# Stepwise changes to a minibinder against an integrase DNA-binding domain

The target is an integrase DNA-binding domain-containing protein from Pseudomonadota, and the sequence used here may be just one domain of it. The site combines a helical stretch, which offers both charged and nonpolar side chains, with neighboring strands and loops rich in basic and polar residues.

Target sequence: MPLTDMEARAAKPREKEYKLTDVQGLYLLIKPSGSKRWYLKYRFAGKESRIALGAYPQVTLGKAREQRDSIKIMIRNGINPSKKREVEKQEAIAETLTFKKVARDWHASNKRWSEDH

Starting binder, 80 residues: SPYKEQIIIALRLIHEEAMDGNNDEVLMSLIRLLKGFVRENGITIAELEDAARTFRNSIPEGDHADFDKAFERVLAEVRQ

Co-folded model of the target and the binder:
């Protein structure tokens, strides 16, 4: 049966982690800590995997279902969702960490300008 | 620290990958990129801990244990 928003909201932590199952591979994982996170269980090229879709309630049930549907289209088109996310995360962290060099060069330039005035 | 915002963004990406739970290779690659940034800019352990504290306070309490586990891996890499 499809998961309801009321069930997701009302879910309480237990001694061990447990899942609340929606449909088409989507589930909410509740950890003993109280963490609630969306995952999509999927198969790609014969291998079973999962991919995190974000924390409840910041990611709503409706948003999680939209992400599932997008990922299933991606799989149908032969794109591995975990691989794509890997590349995106690696690019994002690399881009973030190079921003400091640019900002540092800008500050050095501004310091020289201030001293000339 | 002038690096605090960049460290926080990197820690967020590391935390999110750790939460995925099924690709340790990617997690370690992200941690090593942060390690390189730390080394090249002379960032101290204290600066890392300060940024981590700020990030930790910005996420739900239920996620703190998972973040703390990921951050311990960051510290282990940086200390090498």
């Amino acid at each position: 049966m499809p998961l309801t928003d009321m069930e997701a909201r009302a879910a309480k932590p237990r001694e061990k982690e447990y899942k609340l199952t929606d449909v088409q591979g989507l589930y909410l994982l509740i950890k003993p800590s109280g963490s609630k996170r969306w995952y999509l269980k999927y198969r790609f090229a014969g291998k079973e995997s999962r991919i995190a879709l974000g924390a409840y309630p910041q990611v709503t049930l409706g948003k999680a279902r939209e992400q599932r549907d997008s990922i299933k289209i991606m799989i149908r088109n032969g794109i591995n969702p975990s691989k794509k996310r890997e590349v995106e995360k690696q690019e994002a962290i690399a881009e973030t960490l190079t921003f400091k060099k640019v900002a540092r060069d800008w500050h050095a330039s501004n310091k020289r300008w201030s001293e000339d005035h | 620290s002038p690096y605090k915002e960049q460290i926080i963004i990197a820690l967020r990406l590391i935390h999110e990958e750790a939460m995925d739970g099924n690709n340790d290779e990617v997690l370690m690659s992200l941690i090593r990129l942060l390690k390189g940034f730390v080394r090249e800019n002379g960032i101290t352990i204290a600066e890392l801990e300060d940024a981590a504290r700020t990030f930790r306070n910005s996420i739900p309490e239920g996620d703190h244990a998972d973040f703390d586990k990921a951050f311990e891996r960051v510290l282990a890499e940086v200390r090498q």

All structures and all effects on binding described here come from computer prediction, and none from a bench experiment.

At the start, the binder's helices 1 and 2 lie against the target's helical stretch, around K89, I93, T96 and L97. The end of helix 1 and the following loop reach the target's strands at Y39 and R50, while helix 4 meets target K31, S33, S35 and R37. Each step modifies the best design so far, the incumbent, and is compared with it.

## E to F at position 17

Binder E17, in helix 1, forms a salt bridge with target K89. With phenylalanine there, the modelled interaction gets much stronger, and this variant becomes the incumbent.

The ring rests against target E86 and K89, while binder E16 takes over the salt bridge. Binder N23 also gains contact with target E86, and binder L30 with K89. Lysine and glutamate have nonpolar stems, so the likely benefit is covering those stems while a neighbor still pairs with the charge.

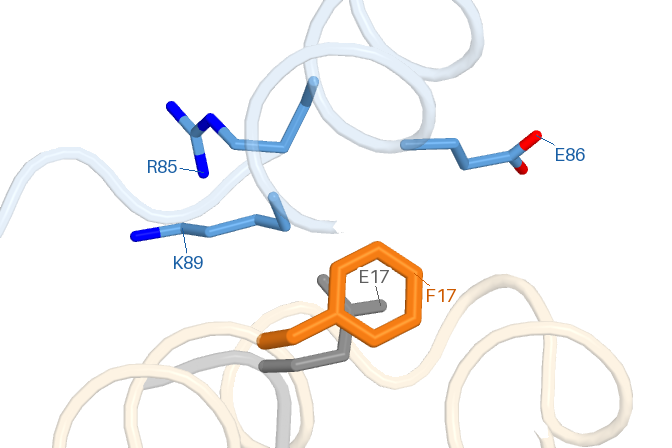
E to F at position 17 beside target R85, E86 and K89, with the old side chain gray, the new one orange and target residues blue. These views use one predicted model apiece and draw its polar contacts as dashes; the text follows the consensus of the predictions, so the two can differ.

## F to L at position 37

Binder F37, in helix 2, leans on target L97. Leucine is heavily disfavored by the calculation, and the phenylalanine stays.

The variant cannot be placed on the target with confidence, so there are no new contacts to read. Since leucine is also hydrophobic, the ring's size or shape probably matters, either at the interface or within the binder's fold.

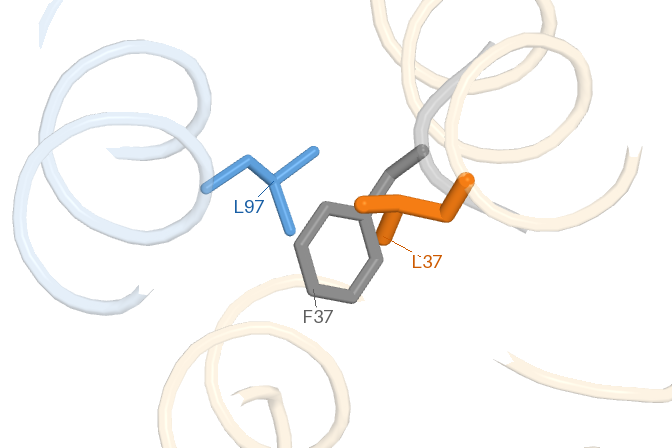
F to L at position 37 near target L97, with the variant laid onto the earlier design's pose.

## D to E at position 63

In helix 4, binder D63 hydrogen-bonds to target S35 and forms a salt bridge with target R37. Glutamate makes the modelled interaction weaker and is dropped.

E63 keeps the salt bridge but loses the bond to S35. The charge is unchanged, so the extra methylene probably moves the carboxylate beyond the spot where it can serve both partners.

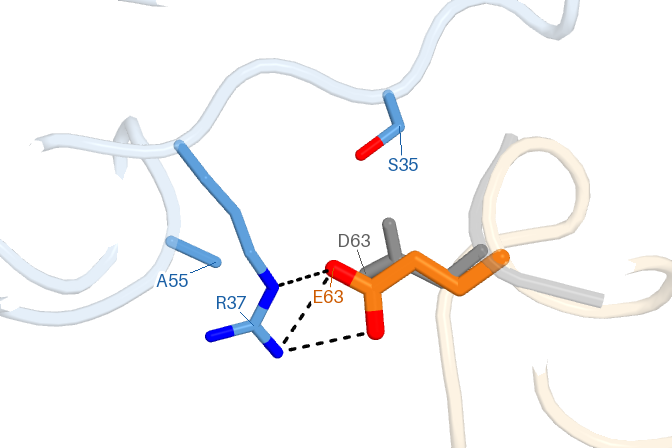
D to E at position 63, with target S35, R37 and A55.

## P to Q at position 60 and G to A at position 62

Binder P60 sits in a loop with no persistent target contact, and binder G62, in helix 4, hydrogen-bonds through its backbone to target S33. The calculation favors the pair, and both changes enter the incumbent.

A62 keeps the backbone bond and adds contact with target G34 and S35, while Q60 only brushes target Y56, P57 and Q58. The new methyl may fill a small gap or steady the helix, but neither change is tested alone, so the credit cannot be assigned.

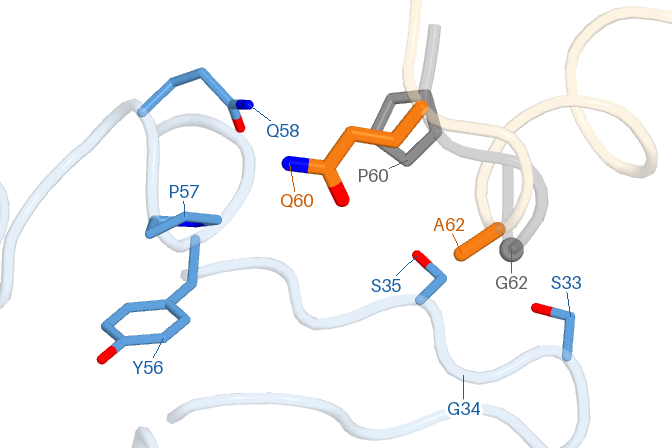
P to Q at position 60 and G to A at position 62, with target S33, G34, S35, Y56, P57 and Q58.

## F to D at position 17

In the current incumbent, binder F17 lies across target R85, E86 and K89. The modelled interaction weakens with aspartate, so F17 remains.

D17 touches K89 and forms a salt bridge with it, and binder D20 also pairs with that lysine. However, binder E16 loses its bridge, and binder N23 lets go of target E86. Added charge pairing apparently cannot replace the ring's broad coverage.

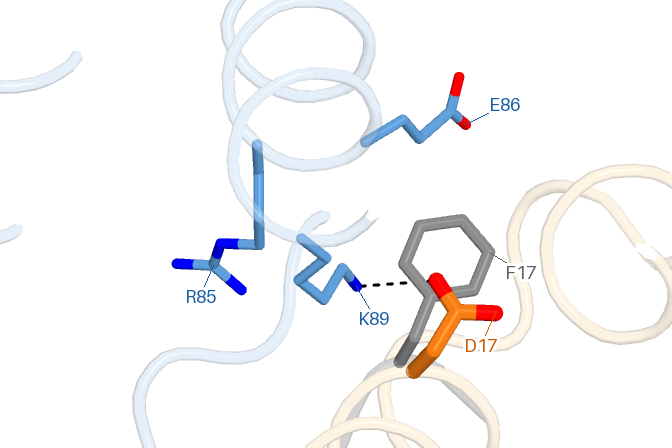
F to D at position 17, with target R85, E86 and K89.

## F to D at position 37

This step puts aspartate in place of binder F37, the ring against target L97. The calculation strongly disfavors it, and the incumbent stands.

No reliable binding arrangement emerges. A short, charged side chain is a poor partner for leucine, but given the result with leucine at this position, losing the ring may be explanation enough.

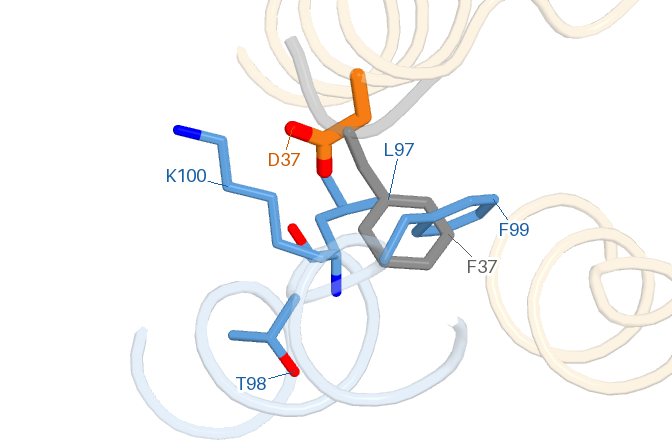
F to D at position 37, with target L97, T98, F99 and K100.

## L to S at position 13

Binder L13, in helix 1, covers target A92 and I93. Serine leaves the modelled interaction far weaker and is not kept.

S13 still reaches I93 but no longer touches A92. A small polar residue probably leaves this nonpolar patch poorly covered.

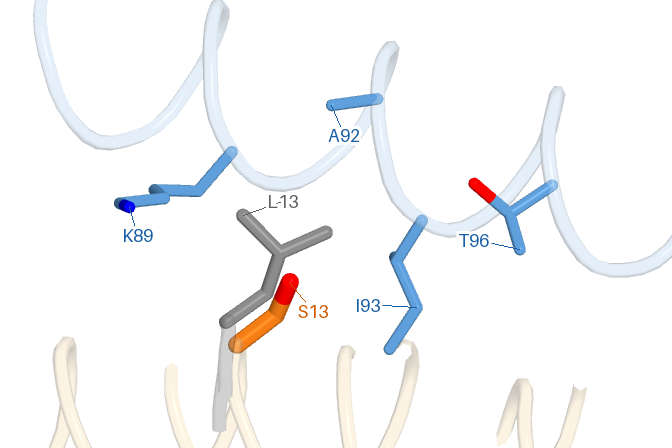
L to S at position 13, with target K89, A92, I93 and T96.

## N to R at position 23 and L to R at position 30

Binder N23, in a loop, touches and hydrogen-bonds to target E86. Binder L30, in helix 2, sits against target K89, Q90 and I93. Together the arginines are sharply disfavored by the calculation, and neither is retained.

R23 only grazes E86. R30 hydrogen-bonds to Q90 and the E86 backbone, and still touches Q90 and I93. Elsewhere, binder D20 and N22 lose their bonds to the backbone of target A52 and R50, and binder V26 leaves Q90. The long side chains may push the binder off the strands, though either change could be responsible.

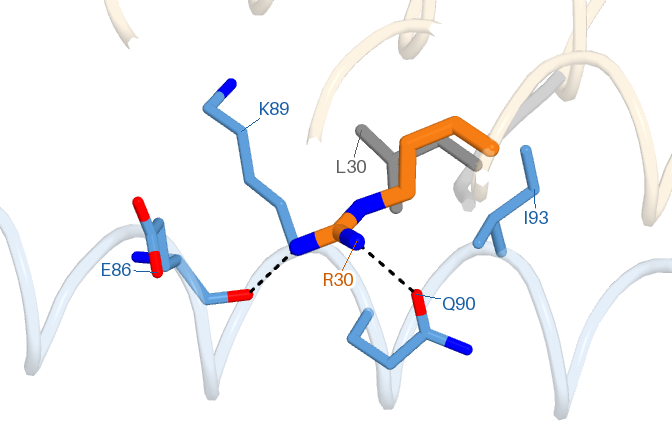
L to R at position 30, with target E86, K89, Q90 and I93.

## D to Y at position 66

Binder D66, in helix 4, makes a salt bridge with target K31. With tyrosine, the modelled interaction gets much weaker, so D66 stays.

Y66 lies against K31 and hydrogen-bonds to it, but carries no charge. This lysine seems to need an acidic partner, so what works beside target K89 does not carry over to every lysine.

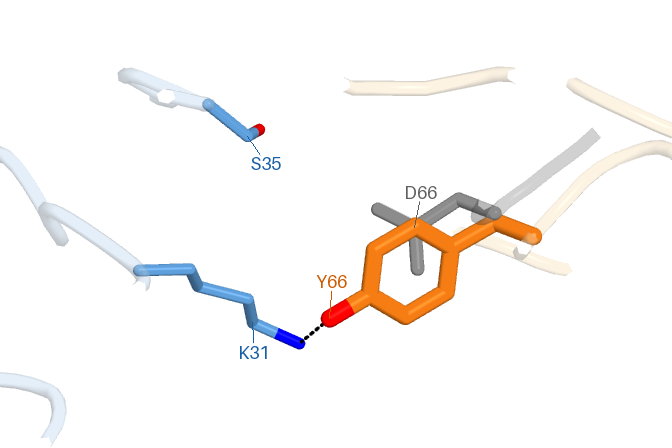
D to Y at position 66, with target K31 and S35.

## A to W at position 10

Binder A10, in helix 1, presents its methyl group to target I93. Tryptophan is disfavored by a wide margin in the calculation and is discarded.

The prediction fails to settle on a trustworthy complex. Most likely the helices approach too closely here to accommodate an indole ring.

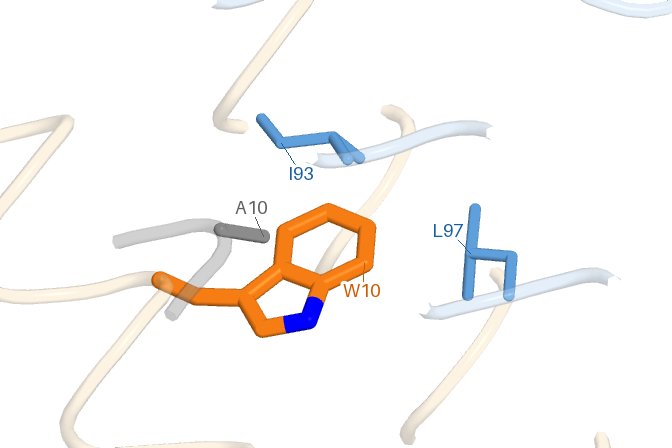
A to W at position 10, with target I93 and L97.

## F to H at position 17

Histidine now replaces binder F17, which spans target R85, E86 and K89. The modelled interaction gets weaker, and the incumbent is unchanged.

H17 touches E86 and K89 and hydrogen-bonds to the lysine. As with aspartate, binder D20 pairs with K89, while binder E16 and N23 lose their links to K89 and E86. Taken together, the variants suggest a preference for a nonpolar ring over side chains that bond to the lysine themselves.

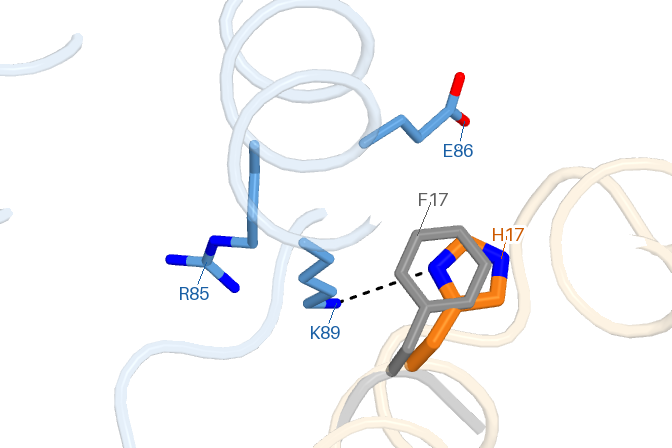
F to H at position 17, with target R85, E86 and K89.

## L to E at position 13

Here binder L13, over target A92 and I93, becomes glutamate. The calculation disfavors the change, and leucine is kept.

E13 maintains both contacts and reaches target K89 with a salt bridge. Binder L33 gains contact with I93, but binder I14 loses it, and binder V26 leaves target Q90. The longer stem may explain why glutamate costs less than serine, while its charge probably still suits the patch poorly.

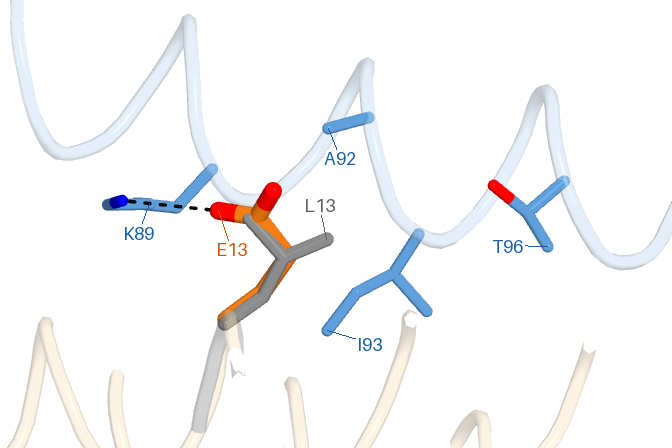
L to E at position 13, with target K89, A92, I93 and T96.

## Q to K at position 6

Binder Q6, early in helix 1, touches target T96 and K100. Lysine leaves the modelled interaction about the same, so the incumbent holds.

K6 hydrogen-bonds to the T96 backbone and contacts T96 and F99. At this edge of the interface, one long polar side chain seems able to stand in for another.

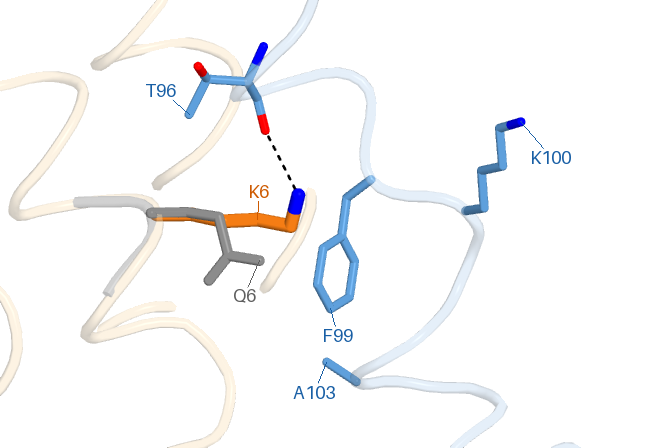
Q to K at position 6, with target T96, F99, K100 and A103.

## P to K at position 2

Binder P2, in the N-terminal loop, makes only glancing contact with target K100. The calculation has no real preference between proline and lysine, and P2 remains.

K2 finds no lasting partner on the target, which fits a position mostly outside the interface.

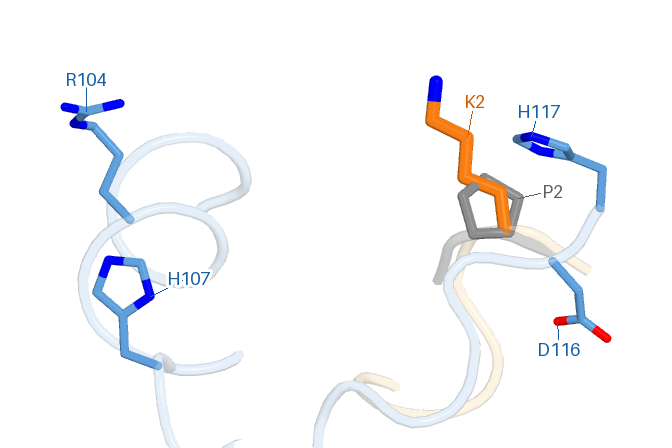
P to K at position 2, with target R104, H107, D116 and H117.

## D to N at position 20 and L to S at position 34

Binder D20, in helix 1, forms a salt bridge with target R85, a hydrogen bond to the backbone of target A52, and another from its own backbone to target R50. Binder L34, in helix 2, lightly touches target L97. This pair is strongly disfavored by the calculation and is set aside.

The variant has no dependable position on the target. Asparagine removes the charge facing R85, and serine may loosen the binder's hydrophobic core, but this step cannot separate those explanations.

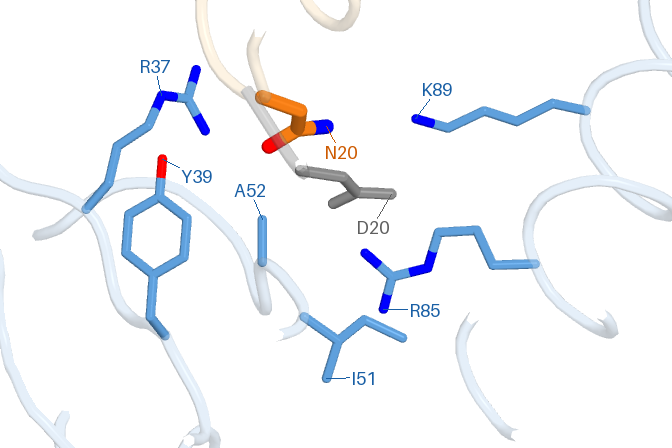
D to N at position 20, with target R37, Y39, I51, A52, R85 and K89.

## H to Y at position 15

Binder H15, in helix 1, only just reaches target R37. With tyrosine, the modelled interaction gets stronger, and the variant takes over as incumbent.

Y15 hydrogen-bonds to R37, and binder D20 settles against target R85. Binder S29 loses its bond to target Q90, and binder A62 its contact with target S35. Tyrosine's longer reach probably turns a marginal contact into a useful one, outweighing those losses.

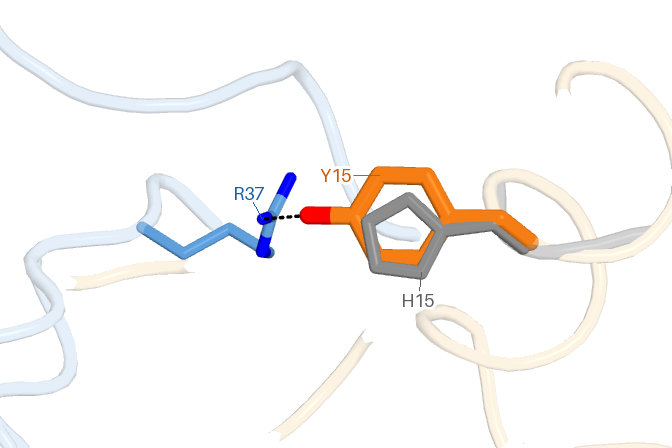
H to Y at position 15, with target R37.

## A to L at position 10 and L to V at position 30

Binder A10 contacts target I93 and L97, while binder L30 contacts target K89, Q90 and I93. The modelled interaction becomes far weaker with the two changes, so both are left behind.

L10 touches I93 and T96, and V30 keeps only I93. Binder Q6 loses its bond to the T96 backbone, binder L13 leaves K89, and binder I14 leaves I93. Crowding at position 10 would agree with the tryptophan result, but the shorter reach at position 30 could matter as much.

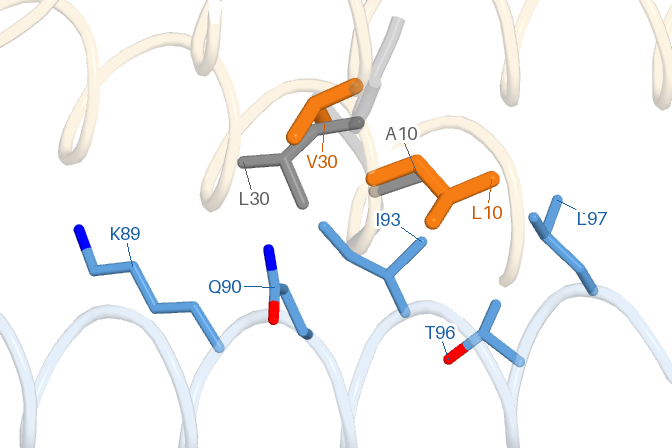
A to L at position 10 and L to V at position 30, with target K89, Q90, I93, T96 and L97.

## S to H at position 1

Binder S1 has no consistent contact with the target. Histidine is neither favored nor disfavored to any clear degree by the calculation, and serine stays.

H1 finds no regular partner either, so the terminus probably contributes little.

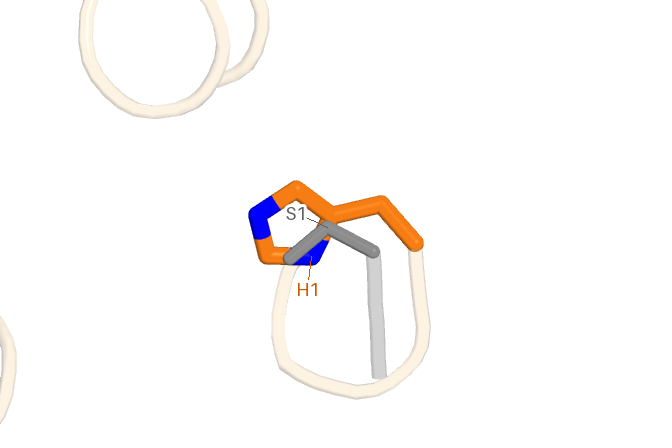
S to H at position 1, with no target residue close enough to be drawn.

## Q to T at position 6

Binder Q6 touches target T96 and K100 and hydrogen-bonds to the T96 backbone. The modelled interaction is essentially unchanged with threonine, which is not adopted.

T6 keeps only the contact with T96. Binder F17 gains contact with target R85, while binder L13 leaves K89 and the backbone of binder D20 loses its bond to R50. The contacts do not explain why these losses cost so little, but position 6 again looks tolerant.

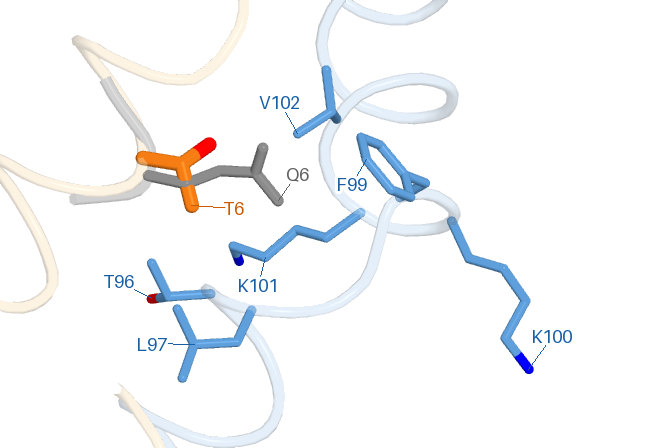
Q to T at position 6, with target T96, L97, F99, K100, K101 and V102.

## The best design and what the target wants

The best design carries H to Y at position 15, E to F at position 17, P to Q at position 60 and G to A at position 62. Its modelled interaction is far stronger than the starting binder's, and its interface is predicted with confidence. In this model, binder Q60 also hydrogen-bonds to the backbone of target Y56.

Final sequence: SPYKEQIIIALRLIYEFAMDGNNDEVLMSLIRLLKGFVRENGITIAELEDAARTFRNSIQEADHADFDKAFERVLAEVRQ

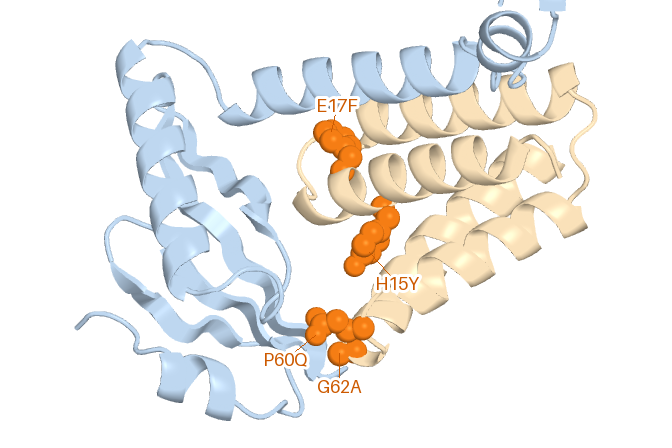
The whole final complex, with the target pale blue, the binder pale orange and side chains that differ from the start as orange spheres.

Along the target's helical stretch, the predictions favor closely fitted nonpolar side chains on the binder. That means phenylalanine at position 17 over target E86 and K89, leucine at 13 over A92 and I93, a small residue at 10 facing I93, and phenylalanine at 37 against L97. Leucine at 30 also looks worth keeping, although it is only changed in pairs.

Around the target's strands, they favor polar groups with the right reach and charge: aspartate at binder position 63 for target S35 and R37, aspartate at 66 for K31, and tyrosine at 15 for R37. Binder Q60 and A62 are supported as a pair. Binder D20, facing target R85, is sensible to retain, though its role is never isolated.

The predictions argue against bulk at binder position 10, polar replacements at 13 or 17, losing the ring at 37, lengthening the acid at 63 and removing the charge at 66. Positions 1, 2 and 6 tolerate the changes tried, with no clear gain in predicted binding.